Side-chain replacements in a minibinder for an E. coli RHS repeat protein

The target is an RHS repeat protein from Escherichia coli, possibly a single domain of it: VHREEGISTYSSYNPRGQLVSQKDAQGREIRYEYSAAGDLTATISPDGKRSTIAYDKRGRPVSVREGGLARSIGYDAAGRITVLTNENGSRSEFTYDGLDRLTEQRGCDGRAQRYRDRAPGQPTRSE

The starting design is a 65-residue minibinder: RRPRRATILLLNARNRQVQPFRSLEELRRFLDDPGAEIRERDDGTWIYDVRRNGRRYYAVVWFSR

In silico complex, binder last:
Amino acid sequence: VHREEGISTYSSYNPRGQLVSQKDAQGREIRYEYSAAGDLTATISPDGKRSTIAYDKRGRPVSVREGGLARSIGYDAAGRITVLTNENGSRSEFTYDGLDRLTEQRGCDGRAQRYRDRAPGQPTRSE
Amino acid sequence: RRPRRATILLLNARNRQVQPFRSLEELRRFLDDPGAEIRERDDGTWIYDVRRNGRRYYAVVWFSR
Repeated sequence: VHREEGISTYSSYNPRGQLVSQKDAQGREIRYEYSAAGDLTATISPDGKRSTIAYDKRGRPVSVREGGLARSIGYDAAGRITVLTNENGSRSEFTYDGLDRLTEQRGCDGRAQRYRDRAPGQPTRSE
Repeated sequence: RRPRRATILLLNARNRQVQPFRSLEELRRFLDDPGAEIRERDDGTWIYDVRRNGRRYYAVVWFSR
């Protein structure tokens, strides 16, 4: 049991040490399922909705499915994530520089965020 | 006003799933990258290029309605 920001949470693990359950003080529980290979295959939200993850032969996630709605991940030949597809078919596209740094993310609404030489994980404003 | 549910995959450089996360706040605590703008979004799906202990990860987040 771990305390976080004054809110108690309860965690359970399988024999391999992987997290299989988290429960808050109100009893709201998220559960997690894994394949024999150890890859996360399902998340079950407190309301019972199930999200499943499919992997390709190299062990990379390629789709996430919830309630019959599918989301997908596409990769280039170098293994970098280049496209995400939402459940309604909308695409988000990603580009990289020669050092494999994310340089632009173009969202499904046509907006783009550009990245520059800066700390990883932060978008920059365009010039 | 309720926080949006997020489906979070944190992938290492070999695109292997690292561990599940319950929330964006839990993800931020796992990462040693306080400048990362990992936040709730209205527009669906985002990738965050993030680091922990000098190692590179991709956080792929689908925000539900």

The site spans a series of target strands and their connecting loops. Its hydrophobic surface includes the target's Pro61, Val64, Ile73, Ile81, Leu84 and Phe94, accompanied by polar residues such as Arg71, Asp100 and Gln105. All structures and effects on binding described here are computed rather than measured. Each variant is compared with the template, the best design so far, and every replacement is in the binder.

In the variant with Asn15→Trp, Ile47→Trp, Arg56→Asn and Tyr58→Phe, predicted recognition of the target is far poorer than in the starting template. There, Ile47 rests against the target's Ile81, Leu84 and Phe94, Tyr58 meets target Tyr96, and Asn15 and Arg56 hydrogen-bond to the target backbone. The variant cannot be placed reliably, so crowding and lost hydrogen bonds are only possible explanations.

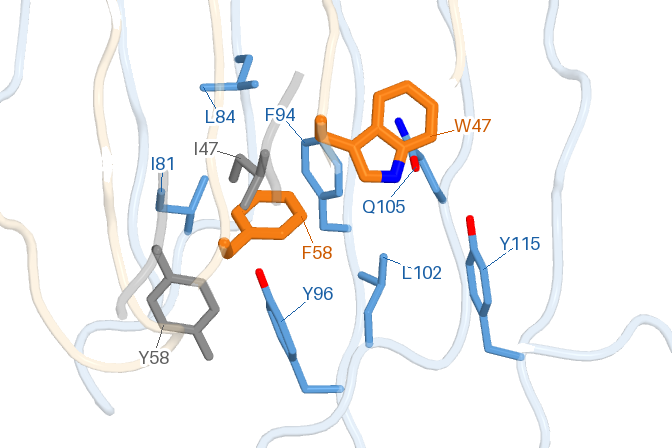
Ile47→Trp and Tyr58→Phe, with old side chains gray, new ones orange and target residues, including Ile81, Leu84, Phe94 and Tyr96, blue. The close-ups each come from a single predicted structure, whose polar contacts are dashed; some don't hold up in repeat predictions, and the text doesn't count them.

Following Phe63→Tyr, the target is expected to be bound better than by the template. This loop position has no stable contact as phenylalanine and only grazes target Asn86 as tyrosine. The benefit may be indirect: binder Gly44 and Thr45 gain hydrogen bonds to target Asn86 and Ser92, and binder Trp46 reaches target Tyr115. Tyr63 joins the template.

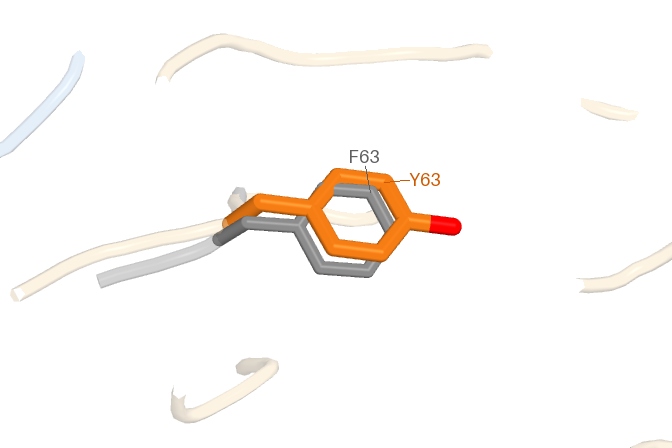
Phe63→Tyr, with the old binder overlaid on the new pose and no target residue near enough to draw.

Modelling Arg56→Gln suggests far poorer binding. From the binder's fourth strand, arginine hydrogen-bonds to the backbone of target Asp100, whereas the glutamine variant has no dependable bound structure. A shorter, neutral side chain may fail to reach this target loop.

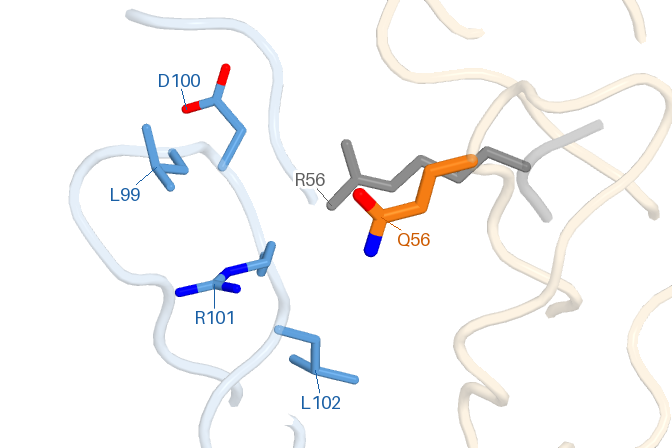
Arg56→Gln beside target Leu99, Asp100, Arg101 and Leu102.

In the variant with Pro34→Asp, Thr45→Val, Arg56→Ser and Tyr63→Trp, computed recognition falls far below the template's. Its contacts are uncertain, but valine lacks the hydroxyl with which Thr45 bonds to target Ser92, and Arg56 is removed again. Losing that arginine may be enough, though the effects cannot be separated.

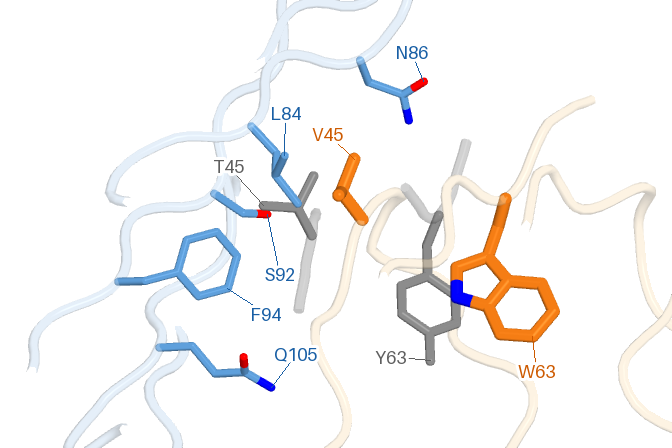
Thr45→Val and Tyr63→Trp with target Leu84, Asn86, Ser92, Phe94 and Gln105.

Following Asp49→Ser, the target is predicted to be bound much worse. Asp49, on the binder's third strand, only brushes the target's Arg101 and Leu102, and the variant's placement is unclear. The aspartate's negative charge may matter near that arginine, but such light contact does not explain so large a loss.

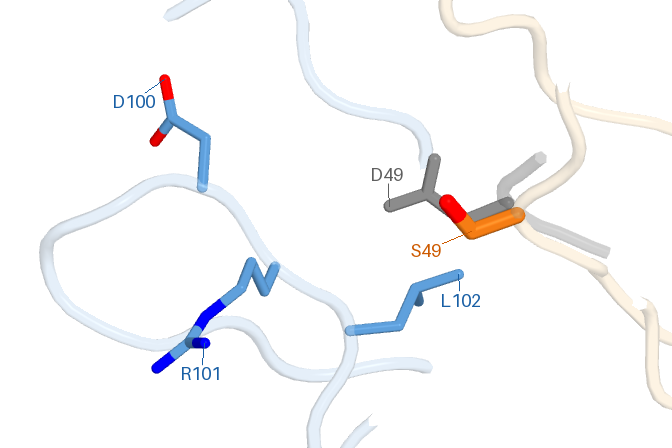
Asp49→Ser, overlaid on the earlier pose, near target Asp100, Arg101 and Leu102.

Modelling Arg22→Trp, Ala36→Thr, Asp49→Val and Trp62→Gln together suggests far poorer binding, with no trustworthy structure for the complex. In the template, fourth-strand Trp62 lies against the target's Val64, Arg71, Ile73, Leu84 and Asn86 and hydrogen-bonds to its Thr85 backbone. Glutamine probably cannot cover that surface, although the variant also gives up the sensitive Asp49.

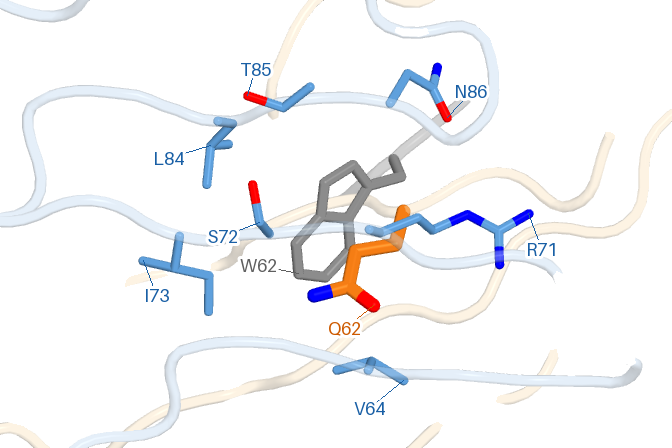
Trp62→Gln, overlaid on the earlier pose, among target residues including Val64, Arg71, Ile73 and Leu84.

With Arg16→Asn, Arg22→Ile, Asp49→Ile and Val60→Leu, predicted recognition is far weaker than in the template. Before the change, Arg16 skims target Gly59, Arg22 leans on target Ile30, and Val60 meets target Leu84. The new contacts are unresolved, but the result fits the other replacements of Asp49.

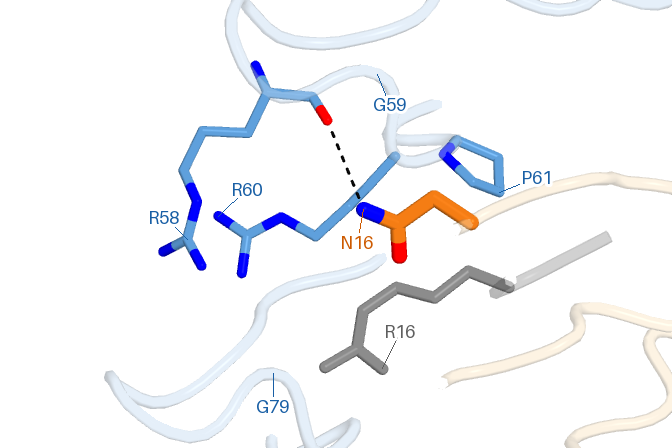
Arg16→Asn near target Arg58, Gly59, Arg60, Pro61 and Gly79.

Following Arg65→Lys, the target is expected to be bound about as well as by the template. The binder's terminal arginine hardly reaches target Glu87, and lysine keeps the charge without making a lasting contact. A conservative change at the fringe seems to matter little, and the template keeps Arg65.

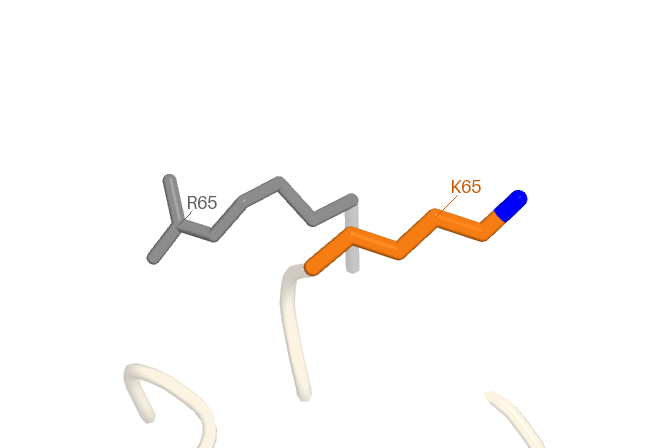
Arg65→Lys, with no target residue close enough to show.

Modelling Val18→Thr, Asp33→Gln, Gly35→Arg and Arg41→Thr suggests much poorer binding. Of the original residues, only Arg41 touches the target, lightly, at Gln113, and the variant has no clear bound position. The contacts do not account for the size of this drop.

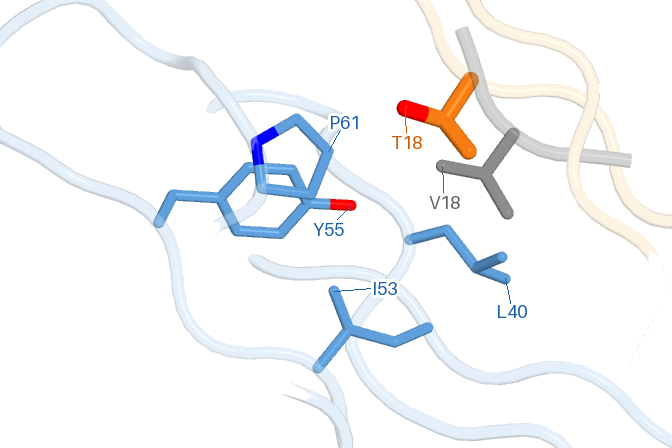
Val18→Thr with target Leu40, Ile53, Tyr55 and Pro61.

In the Thr7→Asn variant, computed recognition is far poorer than in the template. Thr7 hydrogen-bonds to target Arg71 from the binder's first strand, and with asparagine the complex becomes uncertain. Asparagine can also form hydrogen bonds, but its geometry differs and it suits strands less well, either of which could contribute.

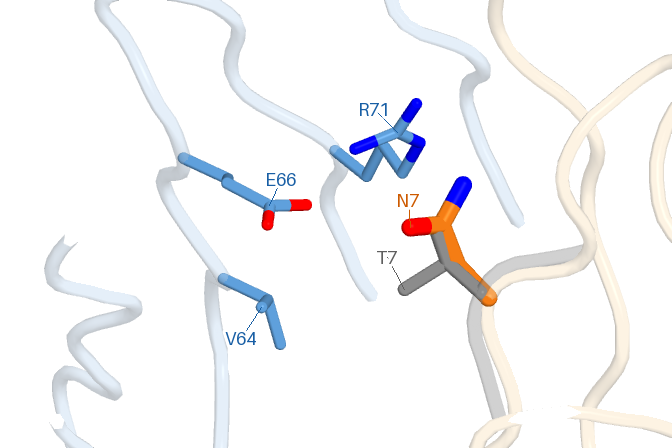
Thr7→Asn, overlaid on the earlier pose, beside target Val64, Glu66 and Arg71.

Following Asp33→Trp, Glu37→Asp, Gly44→Tyr and Trp62→Gln, the target is predicted to be bound far worse, in no well-defined arrangement. The broad ring of Trp62 is gone, and tyrosine adds bulk where the backbone of binder Gly44 bonds to target Asn86. Both are plausible causes, but neither is tested alone.

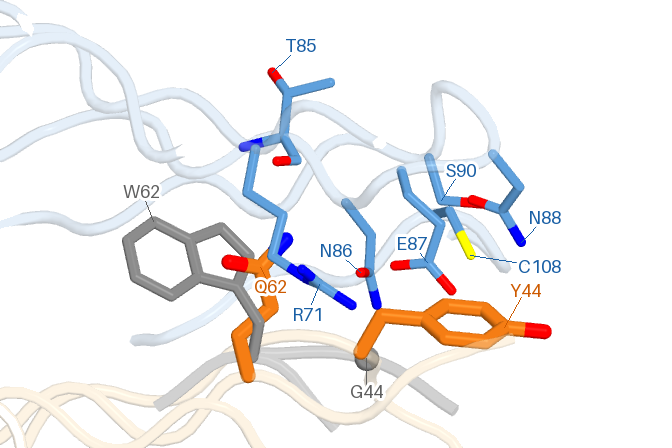
Trp62→Gln and Gly44→Tyr, overlaid on the earlier pose, with target residues including Arg71, Thr85 and Asn86.

Modelling Arg5→Met, Thr7→Asp, Trp46→Tyr and Ser64→His suggests poorer binding. Asp7 forms a salt bridge with target Arg71, and His64 adds a hydrogen bond to target Glu87. However, where Trp46 covers the target's Gln105, Gln113 and Tyr115, tyrosine keeps only Gln105, and binder Gly44 and Ile47 lose backbone hydrogen bonds. These losses may outweigh the new polar contacts.

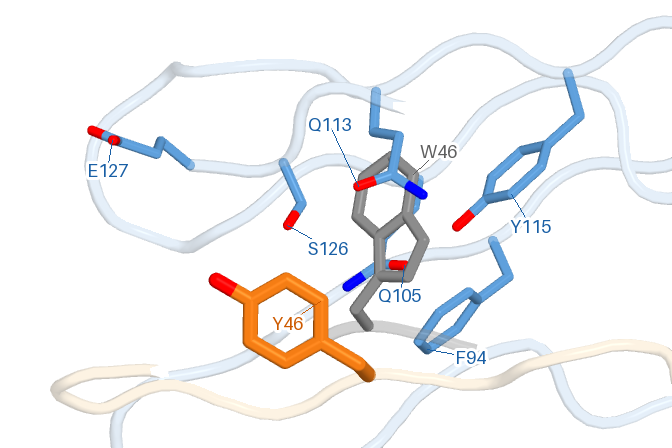
Trp46→Tyr with target residues including Phe94, Gln105, Gln113 and Tyr115.

In the Arg41→Gln variant, predicted recognition is poorer than in the template. This loop position loses its faint contact with target Gln113, while binder Gly44 and Trp62 lose their hydrogen bonds to target Asn86 and Thr85. The arginine may therefore help seat other parts of the binder.

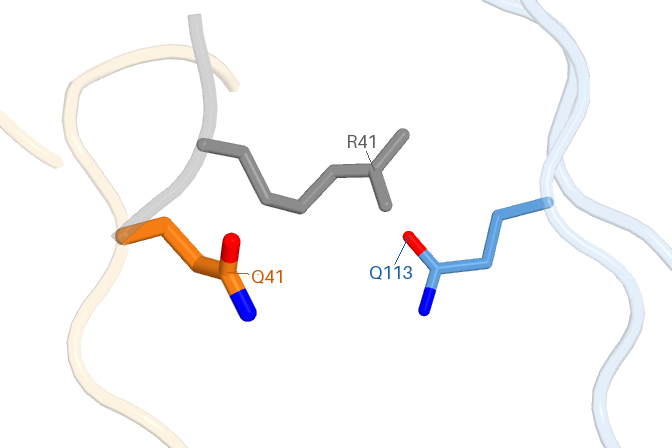
Arg41→Gln beside target Gln113.

Following Leu9→Met, Arg16→Lys, Ile47→Val and Arg56→Gln, the target is expected to be bound far worse, and no reliable complex emerges. Valine may leave a gap where Ile47 meets the target's Ile81, Leu84, Phe94 and Leu102. Yet Arg56→Gln causes a large drop by itself, so the result says little about the other three replacements.

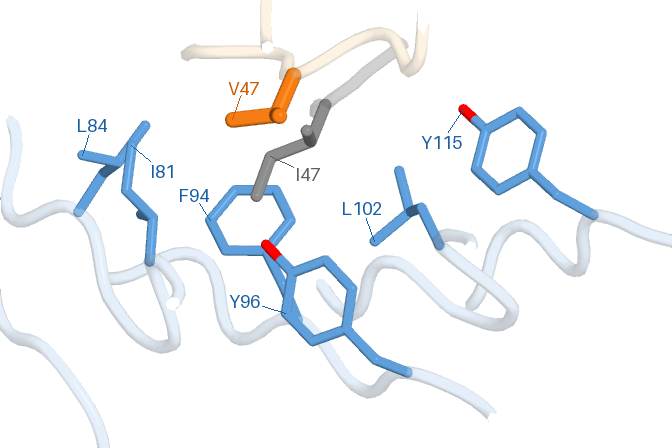
Ile47→Val with target residues including Ile81, Leu84, Phe94 and Leu102.

Modelling Gln17→Leu suggests better binding to the target. Glutamine makes no persistent contact from this loop, whereas leucine settles against the target's Leu40 and Tyr55. A nonpolar side chain probably helps by burying this hydrophobic patch. Leu17 is carried forward with Tyr63.

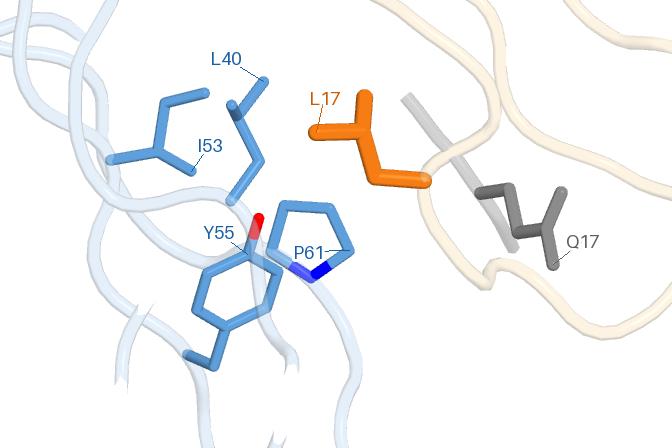
Gln17→Leu with target Leu40, Ile53, Tyr55 and Pro61.

In the Thr45→Trp variant, computed recognition is poorer than in the template. From the third strand, tryptophan still touches target Leu84 and Asn86 and spreads over Ser90, Arg91 and Ser92, but the hydrogen bonds to target Ser92 and Gln105 disappear. Binder Trp62 also loses contact with target Val64, suggesting that the large ring disturbs the surrounding fit.

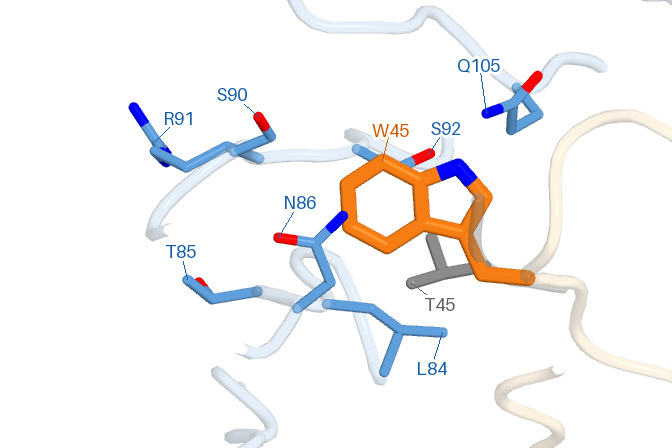
Thr45→Trp among target residues including Leu84, Asn86, Ser90, Arg91 and Ser92.

Following Arg5→Asn, Leu9→Met, Gln19→Met and Thr45→Ala, the target is predicted to be bound better than by the template. Met9 keeps leucine's contacts with target Pro61 and Val64 and adds Ile53. Ala45 stays against target Leu84, and its backbone bonds to target Ser92 and Gln105. Asn5 gives up a salt bridge with target Glu66 but removes a positive charge near target Lys49, while position 19 has no lasting contact before or after. No single replacement can take the credit, and all four enter the template.

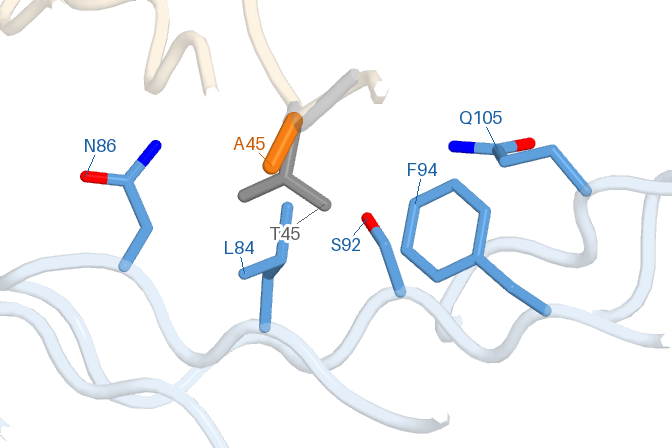
Thr45→Ala with target Leu84, Asn86, Ser92, Phe94 and Gln105.

Modelling Ala45→Leu suggests far poorer binding. Leucine touches more of the target, including Thr85, Asn86 and Arg91, but loses the backbone hydrogen bond to Ser92. Nearby, binder Gly44 loses its bond to target Asn86, and binder Ile47 no longer meets target Leu84. As with tryptophan, the added bulk probably keeps this strand from lying close.

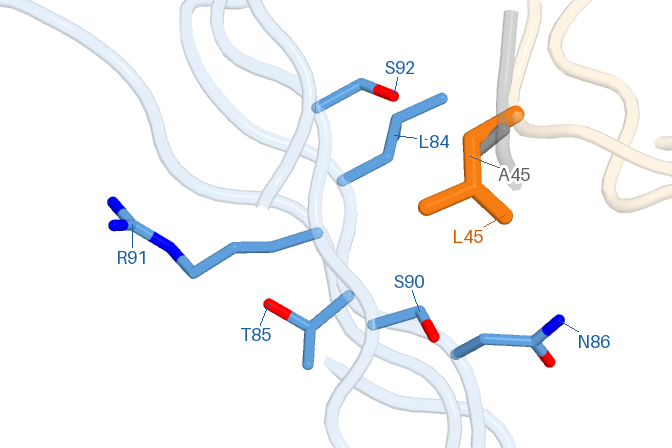
Ala45→Leu with target Leu84, Thr85, Asn86, Ser90, Arg91 and Ser92.

In the Trp46→Gln variant, predicted recognition is far poorer than in the template. Glutamine hydrogen-bonds to target Gln105 but gives up the ring's packing across the target's Gln105, Gln113 and Tyr115. The hydrogen bond appears to be a poor substitute for a broad aromatic face, even on this partly polar surface.

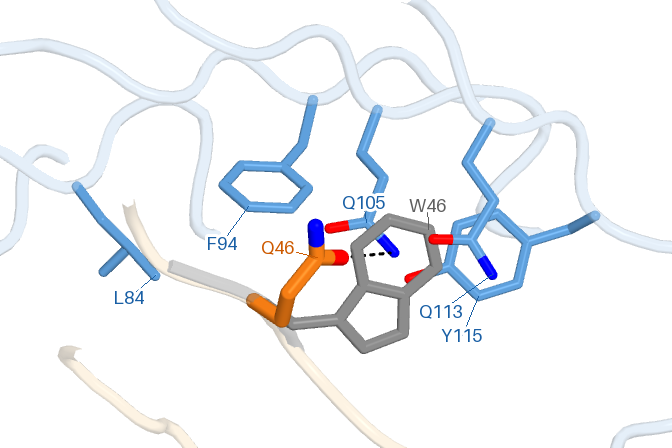
Trp46→Gln with target Leu84, Phe94, Gln105, Gln113 and Tyr115.

The best design overall carries Arg5→Asn, Leu9→Met, Gln17→Leu, Gln19→Met, Thr45→Ala and Phe63→Tyr. It is predicted to bind far better than the start, and its interface is modelled with confidence. Its sequence is: RRPRNATIMLLNARNRLVMPFRSLEELRRFLDDPGAEIRERDDGAWIYDVRRNGRRYYAVVWYSR

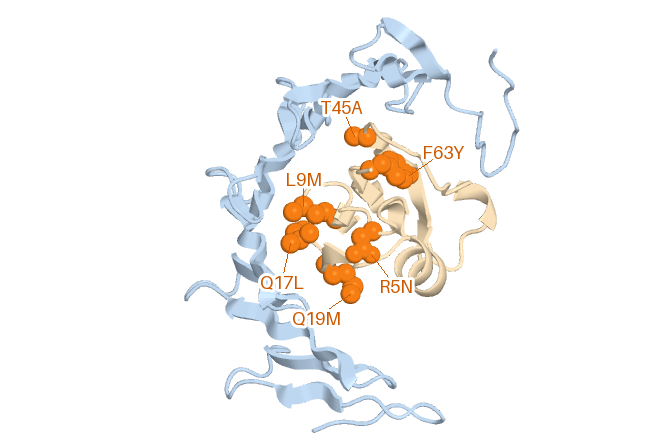
The whole final complex, with the target pale blue, the binder pale orange and the side chains that differ from the start shown as orange spheres.

The predictions favor a binder that covers the target's strands with nonpolar side chains. Binder Trp46 and Trp62 supply broad aromatic faces, with the clearest evidence at Trp46, and binder Ile47 sits on the target's Ile81, Leu84 and Phe94. Binder Leu17 extends this cover to target Leu40 and Tyr55, and binder Met9 reaches target Ile53, Pro61 and Val64. Position 45 does best with a small side chain, which seems to let the backbone approach and form hydrogen bonds.

Among the binder's polar residues, the predictions favor keeping Thr7 opposite target Arg71 and Arg56 at the backbone of target Asp100. They also favor binder Arg41, Asp49 and Tyr63, although direct contacts explain these less well. They argue against bulk at position 45, a smaller side chain at position 46, and assuming that a residue with little contact is free to change.